# Designing a minibinder against a mycobacterial Immunity protein 63 domain

This site poses a problem of mixed chemistry: exposed phenylalanine and leucine side chains lie among charged groups, so a binder must cover oily surface without leaving buried charges unpartnered. The target is an Immunity protein 63 domain-containing protein from Mycobacteriaceae, and the binder has 90 residues. All structures and outcomes here are predictions from a structural model, plausible but unverified by experiment.

Target sequence: MGPVLSQHGFAPDGATGDIEFGDLPAWSVFYRREDCKLQVCWSAREGGIDFLLASVDAPNEFGLLNKSKKWQFLLLLSDFDDGLSTPALDAAADVWWQWRRALFEAHFPAAHAALLAHE

Starting binder: GRRPYRARFLEDFHQIVQYLKYVLKEFARFLRAQGQTDEAEFVKKILKDLEEVDEDTDLRAFLKERFDGRMLRRFRSSRIDFLYDIIDER

Predicted starting complex, target first:
């Protein structure tokens, strides 16, 4: 994901490790550009990688908790049929990552525009 | 007051509804990928209905009225456990 995020102007902006969510491990990695923040987060309890966007003034906090209410899921900020199919449950890890990358590429422009329109 | 639906990790109604929308959207995508297009459209209708809920809405009753338990059991994901936690809260 790093090269893809860099191509969209994102630079690393920190990480949280050793978080507990529902008594199981979780983490977030934060990225920043001029006009927004991106969070890539994972929770063992929820089982998956999620992308969230927020305004630049949002605190770097675990996105599934979202106590500030400033973090929004990429796929809730964008609502169109992208033609992408969720991988089979037993697909290899790199297939799941390629699919998440494709989702980001497809939805980030619309989600970014939607985020800025709410500002 | 009233205890949160997911006291261990989500306590605010708006946080719960936001995550529920996201889970249902991913569930609809999964169902479509499995060829269960009618079921995917059913979940999308629930998503539309969910846009109109407020803090006075009983989310447990909302979900129980709309979901077929057999459809939920066919989807193997830890995220579907979030739906069961709401439906089964007493």
């Amino acid at each position: 994901m790093g090269p893809v995020l860099s191509q969209h102007g994102f630079a690393p902006d920190g990480a949280t490790g050793d978080i507990e969510f529902g008594d199981l491990p979780a983490w977030s990695v934060f990225y920043r550009r001029e006009d927004c923040k991106l969070q890539v987060c994972w929770s063992a309890r929820e089982g998956g990688i999620d992308f969230l966007l927020a305004s630049v003034d949002a605190p770097n906090e675990f996105g599934l908790l979202n106590k500030s209410k400033k973090w929004q899921f990429l796929l809730l900020l964008s609502d169109f049929d992208d033609g992408l199919s969720t991988p089979a449950l037993d697909a290899a890890a790199d297939v799941w990552w390629q699919w998440r990358r494709a989702l980001f590429e497809a939805h980030f422009p619309a989600a970014h525009a939607a985020l800025l329109a709410h500002e | 007051g009233r205890r949160p639906y997911r006291a261990r990790f989500l306590e605010d109604f708006h946080q719960i509804v936001q995550y529920l929308k996201y889970v249902l959207k991913e569930f609809a995508r999964f169902l479509r990928a499995q060829g269960q297009t009618d079921e995917a459209e059913f979940v999308k209708k629930i998503l539309k209905d969910l846009e109109e809920v407020d803090e006075d809405t009983d989310l447990r009753a909302f979900l129980k009225e709309r979901f077929d338990g057999r459809m939920l059991r066919r989807f193997r994901s830890s995220r579907i456990d979030f739906l069961y936690d709401i439906i089964d809260e007493r």

Each variant is built on, and compared with, the running best. Substitutions always refer to the binder, and target residues are labelled as such.

## The N-terminal loop and first helix

Variant 1 is Phe9Tyr + Lys25Ser + Phe30Met. Loop residue Phe9 rests on target Phe21, Gly22 and Arg45. In the first helix, Lys25 pairs with target Asp79 and hydrogen-bonds to nearby backbone, while Phe30 meets target Leu89. The modelled interaction gets weaker. Tyr9 adds a hydrogen bond to target Glu46, but Ser25 and Met30 only graze the surface, and their lost contacts probably outweigh it.

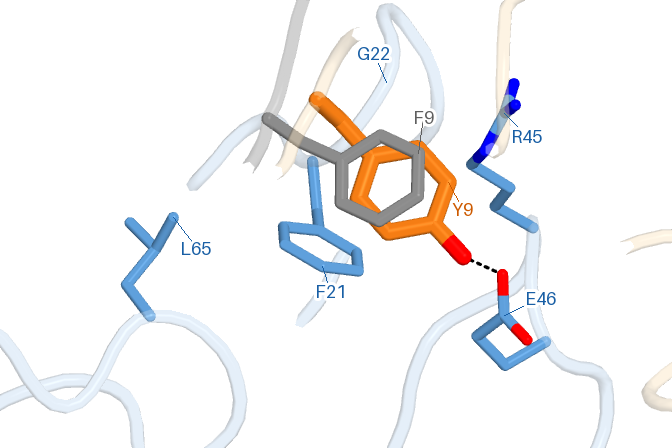
Phe9Tyr near target Phe21, Arg45 and Glu46, with the old side chain gray, the new one orange and target residues blue. Throughout, dashed lines are the polar contacts of just the one model drawn; the text counts only contacts that most of the models share.

Variant 2, Phe9Tyr + Gln18Tyr + Phe30Tyr, revisits both phenylalanines and replaces a glutamine lying against target Phe73. The combination is computed to be favorable and becomes the running best. Tyr9 hydrogen-bonds to target Arg45, Tyr18 covers target Gln72, Phe73 and Leu76 while bonding to the Phe73 backbone, and Tyr30 adds target Thr86. A ring bearing a hydroxyl plausibly suits this mixed surface, though the three share the credit.

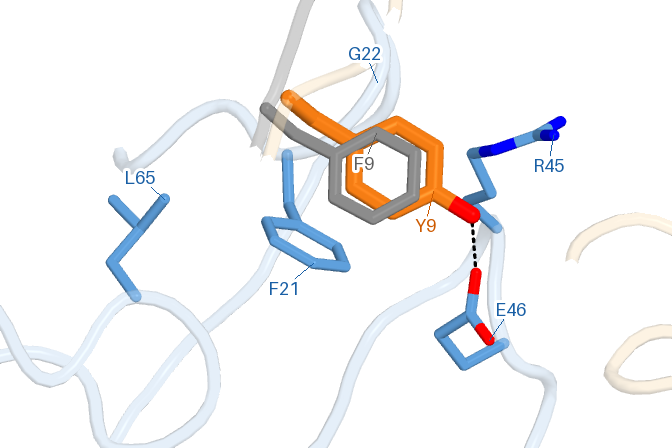
Phe9Tyr beside target Phe21, Gly22 and Arg45.

Variant 3 is Tyr9Leu + Arg29Ala + Tyr30Phe + Arg76Lys. Besides the two new tyrosines, it replaces Arg29, which binds target Asp82 and the Leu84 backbone, and Arg76, which skims target Leu89. The set is predicted to be harmful. Leu9 loses the hydrogen bond, Ala29 has no lasting partner and Phe30 makes little contact, so several losses likely add up.

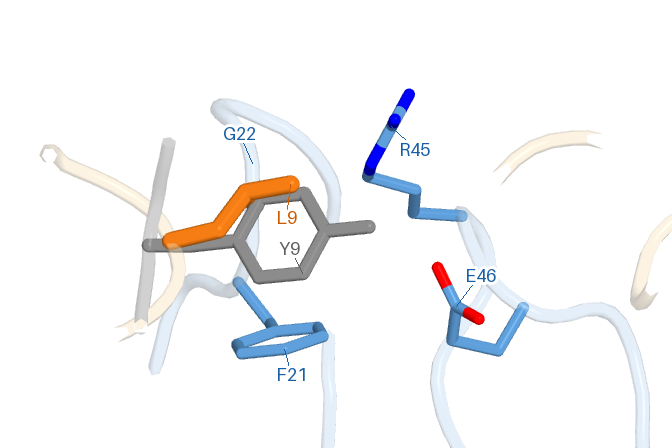
Tyr9Leu near target Phe21 and Arg45.

Variant 4, Tyr9Gln + Leu10Arg + Gln15Met + Tyr18Val, again alters Tyr9 and Tyr18, along with Leu10, against target Phe21 and Leu65, and Gln15, hydrogen-bonded to target Leu64 and Asn66. The modelled interaction gets much weaker. Gln9 and Arg10 disengage, Met15 cannot keep the hydrogen bonds, and Val18 reaches only target Phe73. This end of the interface apparently loses both nonpolar cover and polar anchoring.

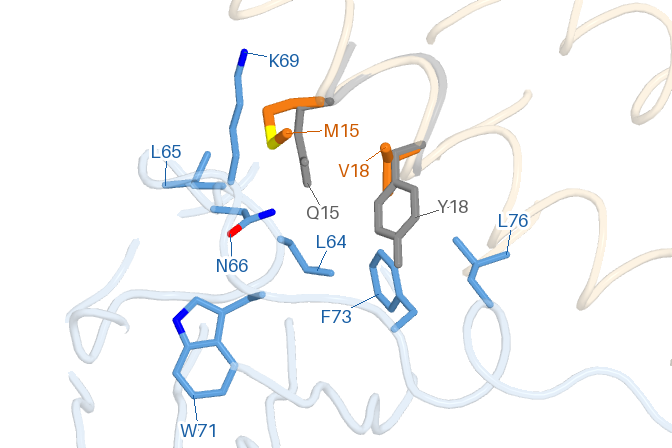
Gln15Met and Tyr18Val with target Leu64, Asn66, Phe73 and Leu76.

## Contacts from both ends of the binder

Variant 5 is Leu10Gln + Gln15Asn + Ser78Tyr + Asp81Pro. Leu10 and Gln15 sit as just described, loop residue Ser78 bonds to the target Glu46 backbone, and Asp81, in the last helix, brushes target Arg45. These substitutions are predicted to be helpful, and all four carry forward. Asn15 bonds to the backbone of target Leu65 and Asn66, Tyr78 meets target Leu89, and Pro81 rests against target Arg45. These gains may offset looser contact from Gln10 and Tyr9.

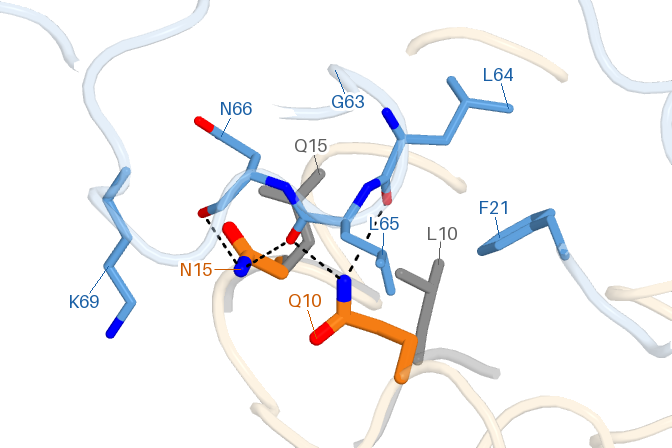
Gln15Asn and Leu10Gln beside target Leu65, Asn66 and Lys69.

Variant 6, Tyr9Asp + Tyr18Phe + Tyr78Pro + Phe82Trp, replaces tyrosines touching target Phe21, Phe73 and Leu89 respectively, plus a phenylalanine marginally contacting target Arg45 and Glu46. It is computed to be strongly unfavorable. The model cannot place the binder reliably, so no contacts are available to explain the result.

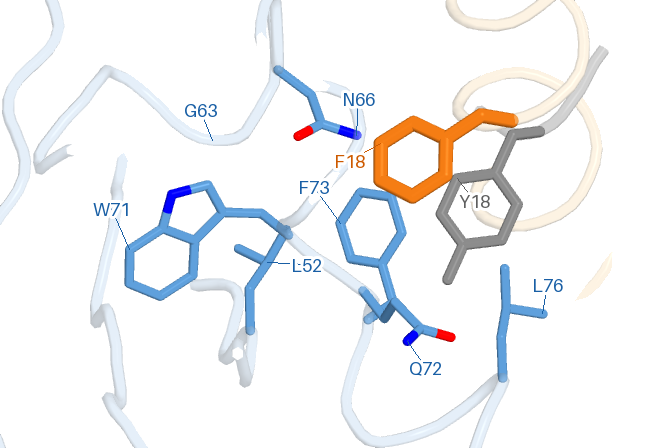
Tyr18Phe with target Gln72, Phe73 and Leu76.

## The middle of the first helix and its flanks

Variant 7 is Tyr9Leu + Tyr18Gln + Tyr22Asn + Tyr30Arg. Tyr22 hydrogen-bonds to target Asp50 and lies across target Phe73 and Leu76, next to Tyr18; Tyr9 and Tyr30 touch target Phe21 and Thr86 respectively. The modelled interaction weakens sharply. Asn22 keeps the hydrogen bond but loses target Leu76, Gln18 loses the backbone bond, Leu9 disengages and Arg30 makes only glancing contacts. Reduced aromatic cover is a likely cause.

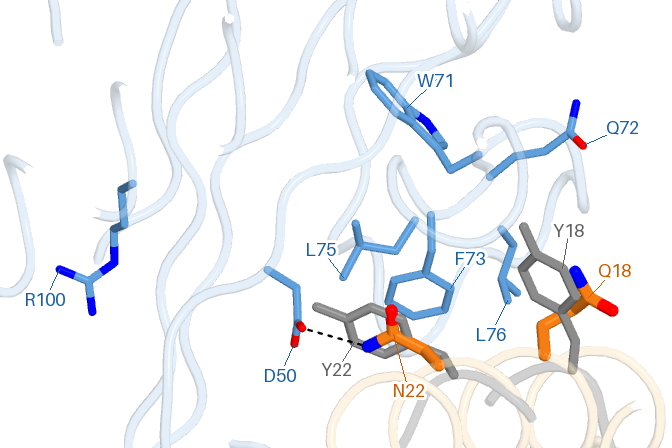
Tyr22Asn and Tyr18Gln near target Asp50, Phe73 and Leu76.

Variant 8, Asn15Asp + Tyr22Ala + Glu26Met, changes the backbone-binding asparagine, the tyrosine at target Asp50, and a glutamate that pairs with target Arg100 but lies near Asp50. The trio is predicted to be very harmful, leaving no dependable binding geometry. Losing a ring, an amide hydrogen-bond donor and a salt bridge together could account for this.

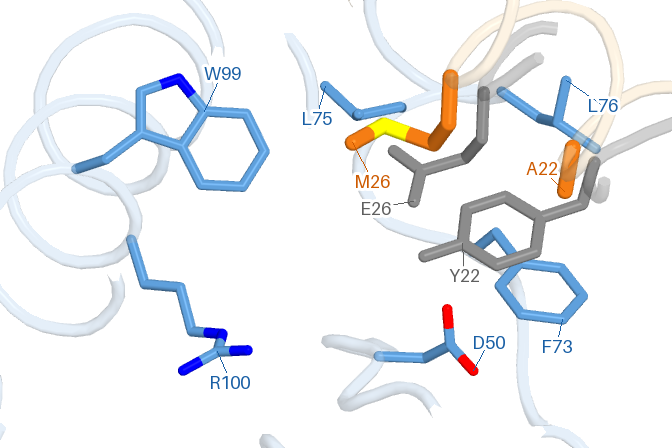
Tyr22Ala and Glu26Met near target Asp50, Phe73 and Arg100.

Variant 9 is His14Tyr + Tyr22Gln, where His14 grazes target Lys69 and Tyr22 holds target Asp50. The pair is computed to be unfavorable. Tyr14 settles against target Lys69, while Gln22 keeps target Phe73 and Leu76 but loses Asp50. Binder Tyr19 and Asp85 also lose their polar links to target Glu46 and Arg45, which may contribute.

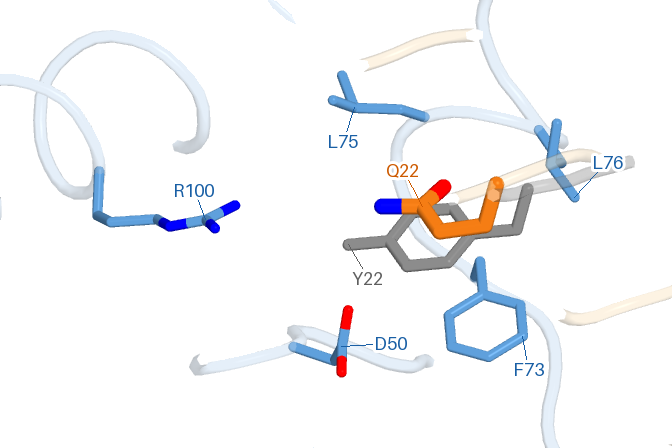
Tyr22Gln with target Asp50, Phe73 and Leu76.

Variant 10, Ala7Ile + Tyr22Gln, pairs the same central substitution with one at a loop alanine that has no lasting target contact. The modelled interaction gets weaker. Ile7 stays off the target too, and Gln22 again misses target Asp50, making the loss of Tyr22 the probable cause.

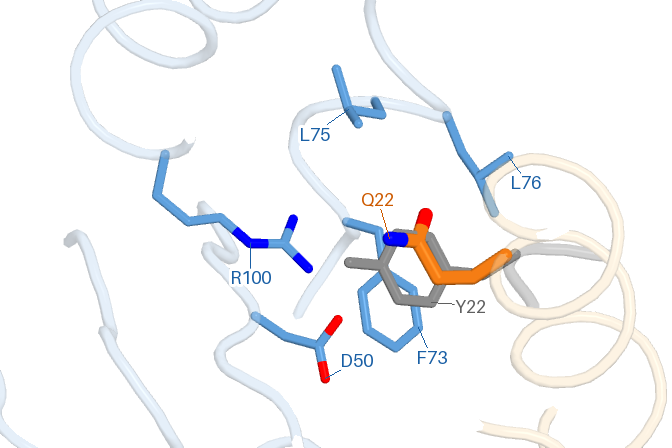
Tyr22Gln beside target Asp50, Leu75 and Leu76.

## The edges of the interface

Variant 11 is Tyr5Ala + Ala33Gln. Tyr5 has no stable partner, while Ala33, late in the first helix, sits against target Ser85 and Thr86. The change is predicted to be harmful. Gln33 bonds to the target Leu84 backbone but gives up Thr86. It may be too long for this spot, although an indirect effect of Ala5 remains possible.

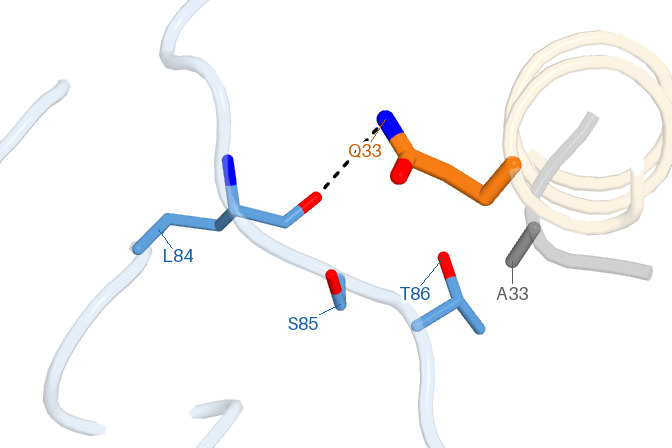
Ala33Gln with target Leu84, Ser85 and Thr86.

Variant 12, Arg3Tyr + Tyr5Thr + Tyr9Ala + Asn15Ser, changes two loop residues lacking steady contacts, Tyr9 at target Phe21, and Asn15 at the target Leu65 and Asn66 backbone. It is computed to be unfavorable. None of the new loop residues engages, and Ser15 is seemingly too short to keep the hydrogen bonds.

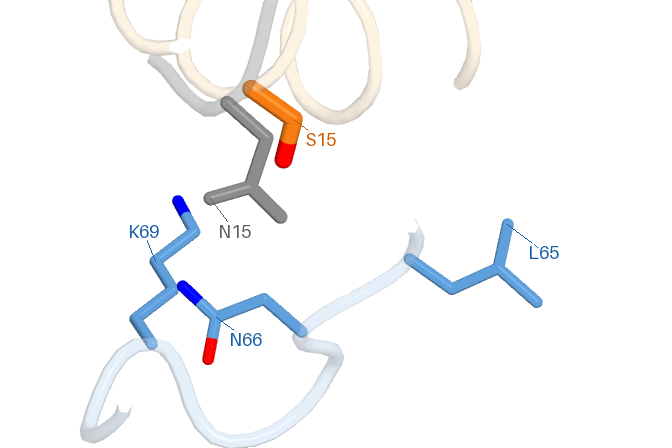
Asn15Ser near target Leu65, Asn66 and Lys69.

Variant 13 is Lys21Pro + Tyr30Gln + Ser77Ala + Asp85Glu. Lys21 skims target Leu76, Tyr30 and more faintly Ser77 touch target Leu89, and Asp85 pairs with target Arg45. The modelled interaction gets far weaker, with no trustworthy placement of the binder. Proline may disrupt the main binding helix, but its effect is not isolated.

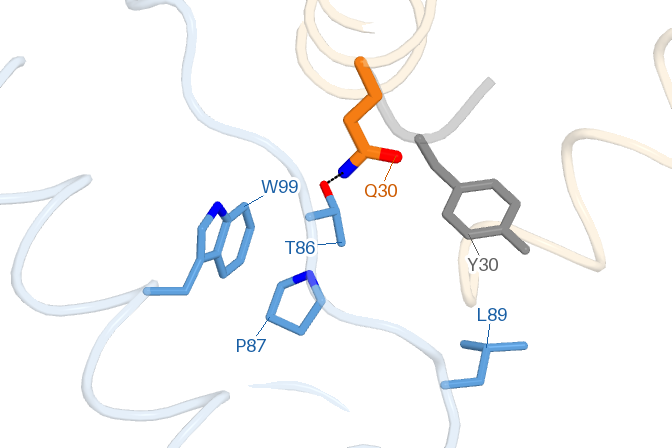
Tyr30Gln near target Thr86 and Leu89.

Variant 14, Tyr30Leu + Ala33Ser + Tyr78Val + Asp85Trp, replaces both tyrosines at target Leu89, the alanine at target Ser85 and Thr86, and the aspartate paired with target Arg45. The result is computed to be unfavorable. Ser33 gains a bond to the target Thr86 backbone, but Leu30 and Val78 leave target Leu89, and Trp85 trades a salt bridge for simple contact. The losses presumably dominate.

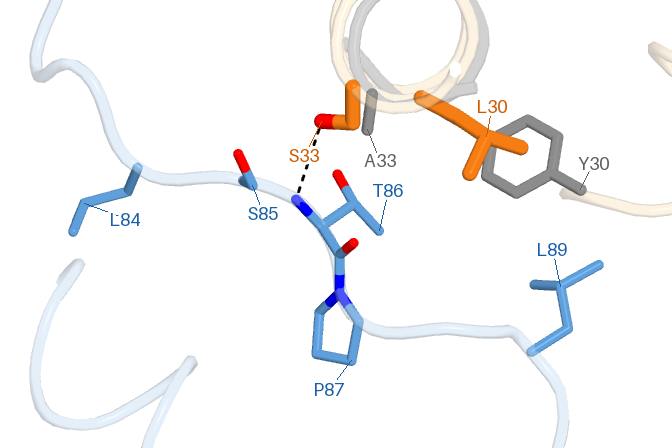
Ala33Ser and Tyr30Leu with target Ser85, Thr86 and Leu89.

Variant 15 is Tyr30Arg + Ala33Ser, at two residues that both touch target Thr86. The modelled interaction gets stronger, giving a new running best. Arg30 retains that contact and Ser33 bonds to the Thr86 backbone, plausibly supplying a donor with little added bulk. Far away, binder Arg8 and Tyr9 gain hydrogen bonds to target Gly22 and Arg45, so the benefit may not be wholly local. Both substitutions appeared in earlier losing variants, showing how accompanying changes can obscure their value.

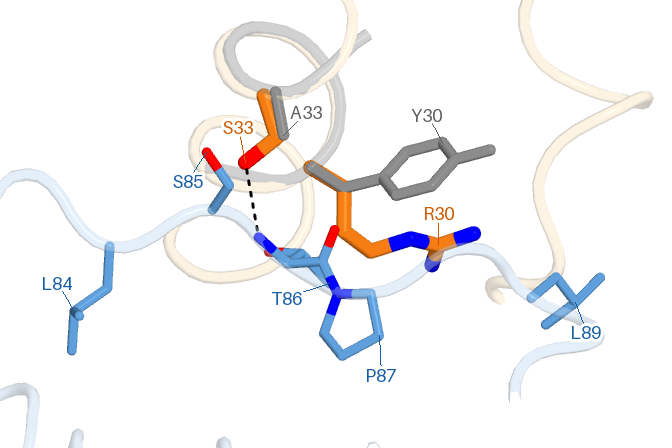
Ala33Ser and Tyr30Arg with target Ser85 and Thr86.

## Around target Asp50 and Arg45

Variant 16 is Gln10Val + Tyr22Phe + Lys25Glu + Asp85Pro. The old residues hydrogen-bond to target Leu64 and Asp50 and form salt bridges with target Asp79 and Arg45, respectively. The set is predicted to be very harmful. The binder shifts and all four links vanish. Phe22 keeps its nonpolar contacts but has no hydroxyl, and Glu25 approaches target Asp81, where repulsion is likely.

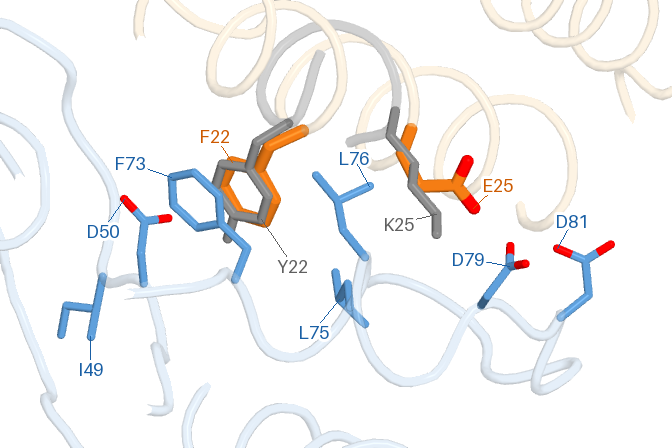
Tyr22Phe and Lys25Glu near target Asp50, Asp79 and Asp81.

Variant 17, Tyr9Leu + Tyr22Gln, replaces the tyrosines bonded to target Arg45 and Asp50. The modelled interaction becomes much weaker, and the binder's position is uncertain. Since the Tyr22Gln variants without Tyr9Leu suffer less, losing both rings may compound the damage, though the running best has changed in between.

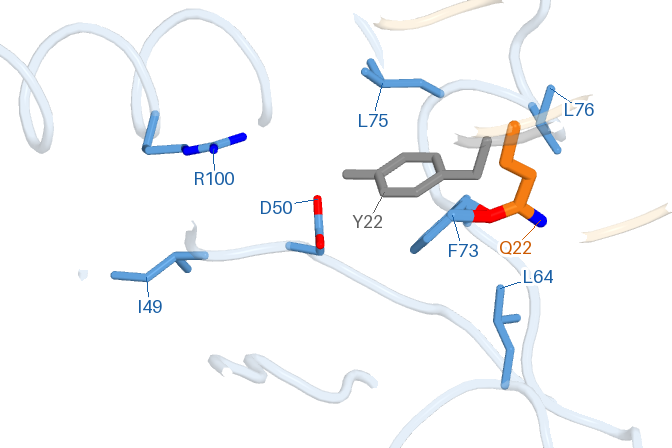
Tyr22Gln with target Asp50, Phe73 and Leu76.

## The resulting interface

Variant 15 is the best overall, with a confidently modelled interface and a predicted interaction much stronger than at the start. It carries Phe9Tyr + Leu10Gln + Gln15Asn + Gln18Tyr + Phe30Arg + Ala33Ser + Ser78Tyr + Asp81Pro.

Final binder: GRRPYRARYQEDFHNIVYYLKYVLKEFARRLRSQGQTDEAEFVKKILKDLEEVDEDTDLRAFLKERFDGRMLRRFRSYRIPFLYDIIDER

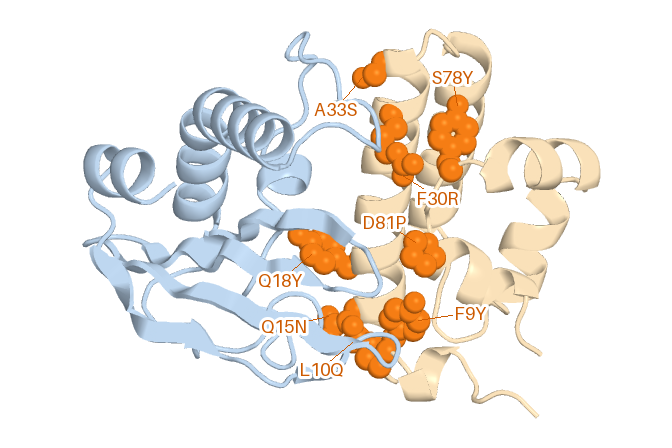
The final complex, with the target pale blue, the binder pale orange and side chains that differ from the start as orange spheres.

The predictions favor an unbroken helix presenting Tyr18 and Tyr22 to target Phe73 and Leu76, with Tyr22 also bonding to target Asp50. Position 22 appears to need both ring and hydroxyl, as every variant replacing it fares worse. Binder Tyr19 and Tyr9 extend this chemistry to target Phe21, Arg45 and Glu46.

Around that core, the model favors an amide at binder position 15 and a small hydrogen-bond donor at 33, both facing target backbone; position 30 need not be aromatic. Binder Lys25 and Arg29 complement target Asp79 and Asp82, while binder Asp12 and Asp85 complement target Lys69 and Arg45. With the caution that substitutions come in groups, the predictions argue against removing the core rings, breaking these salt bridges, placing an acid at 25, or putting proline in the middle of the first helix.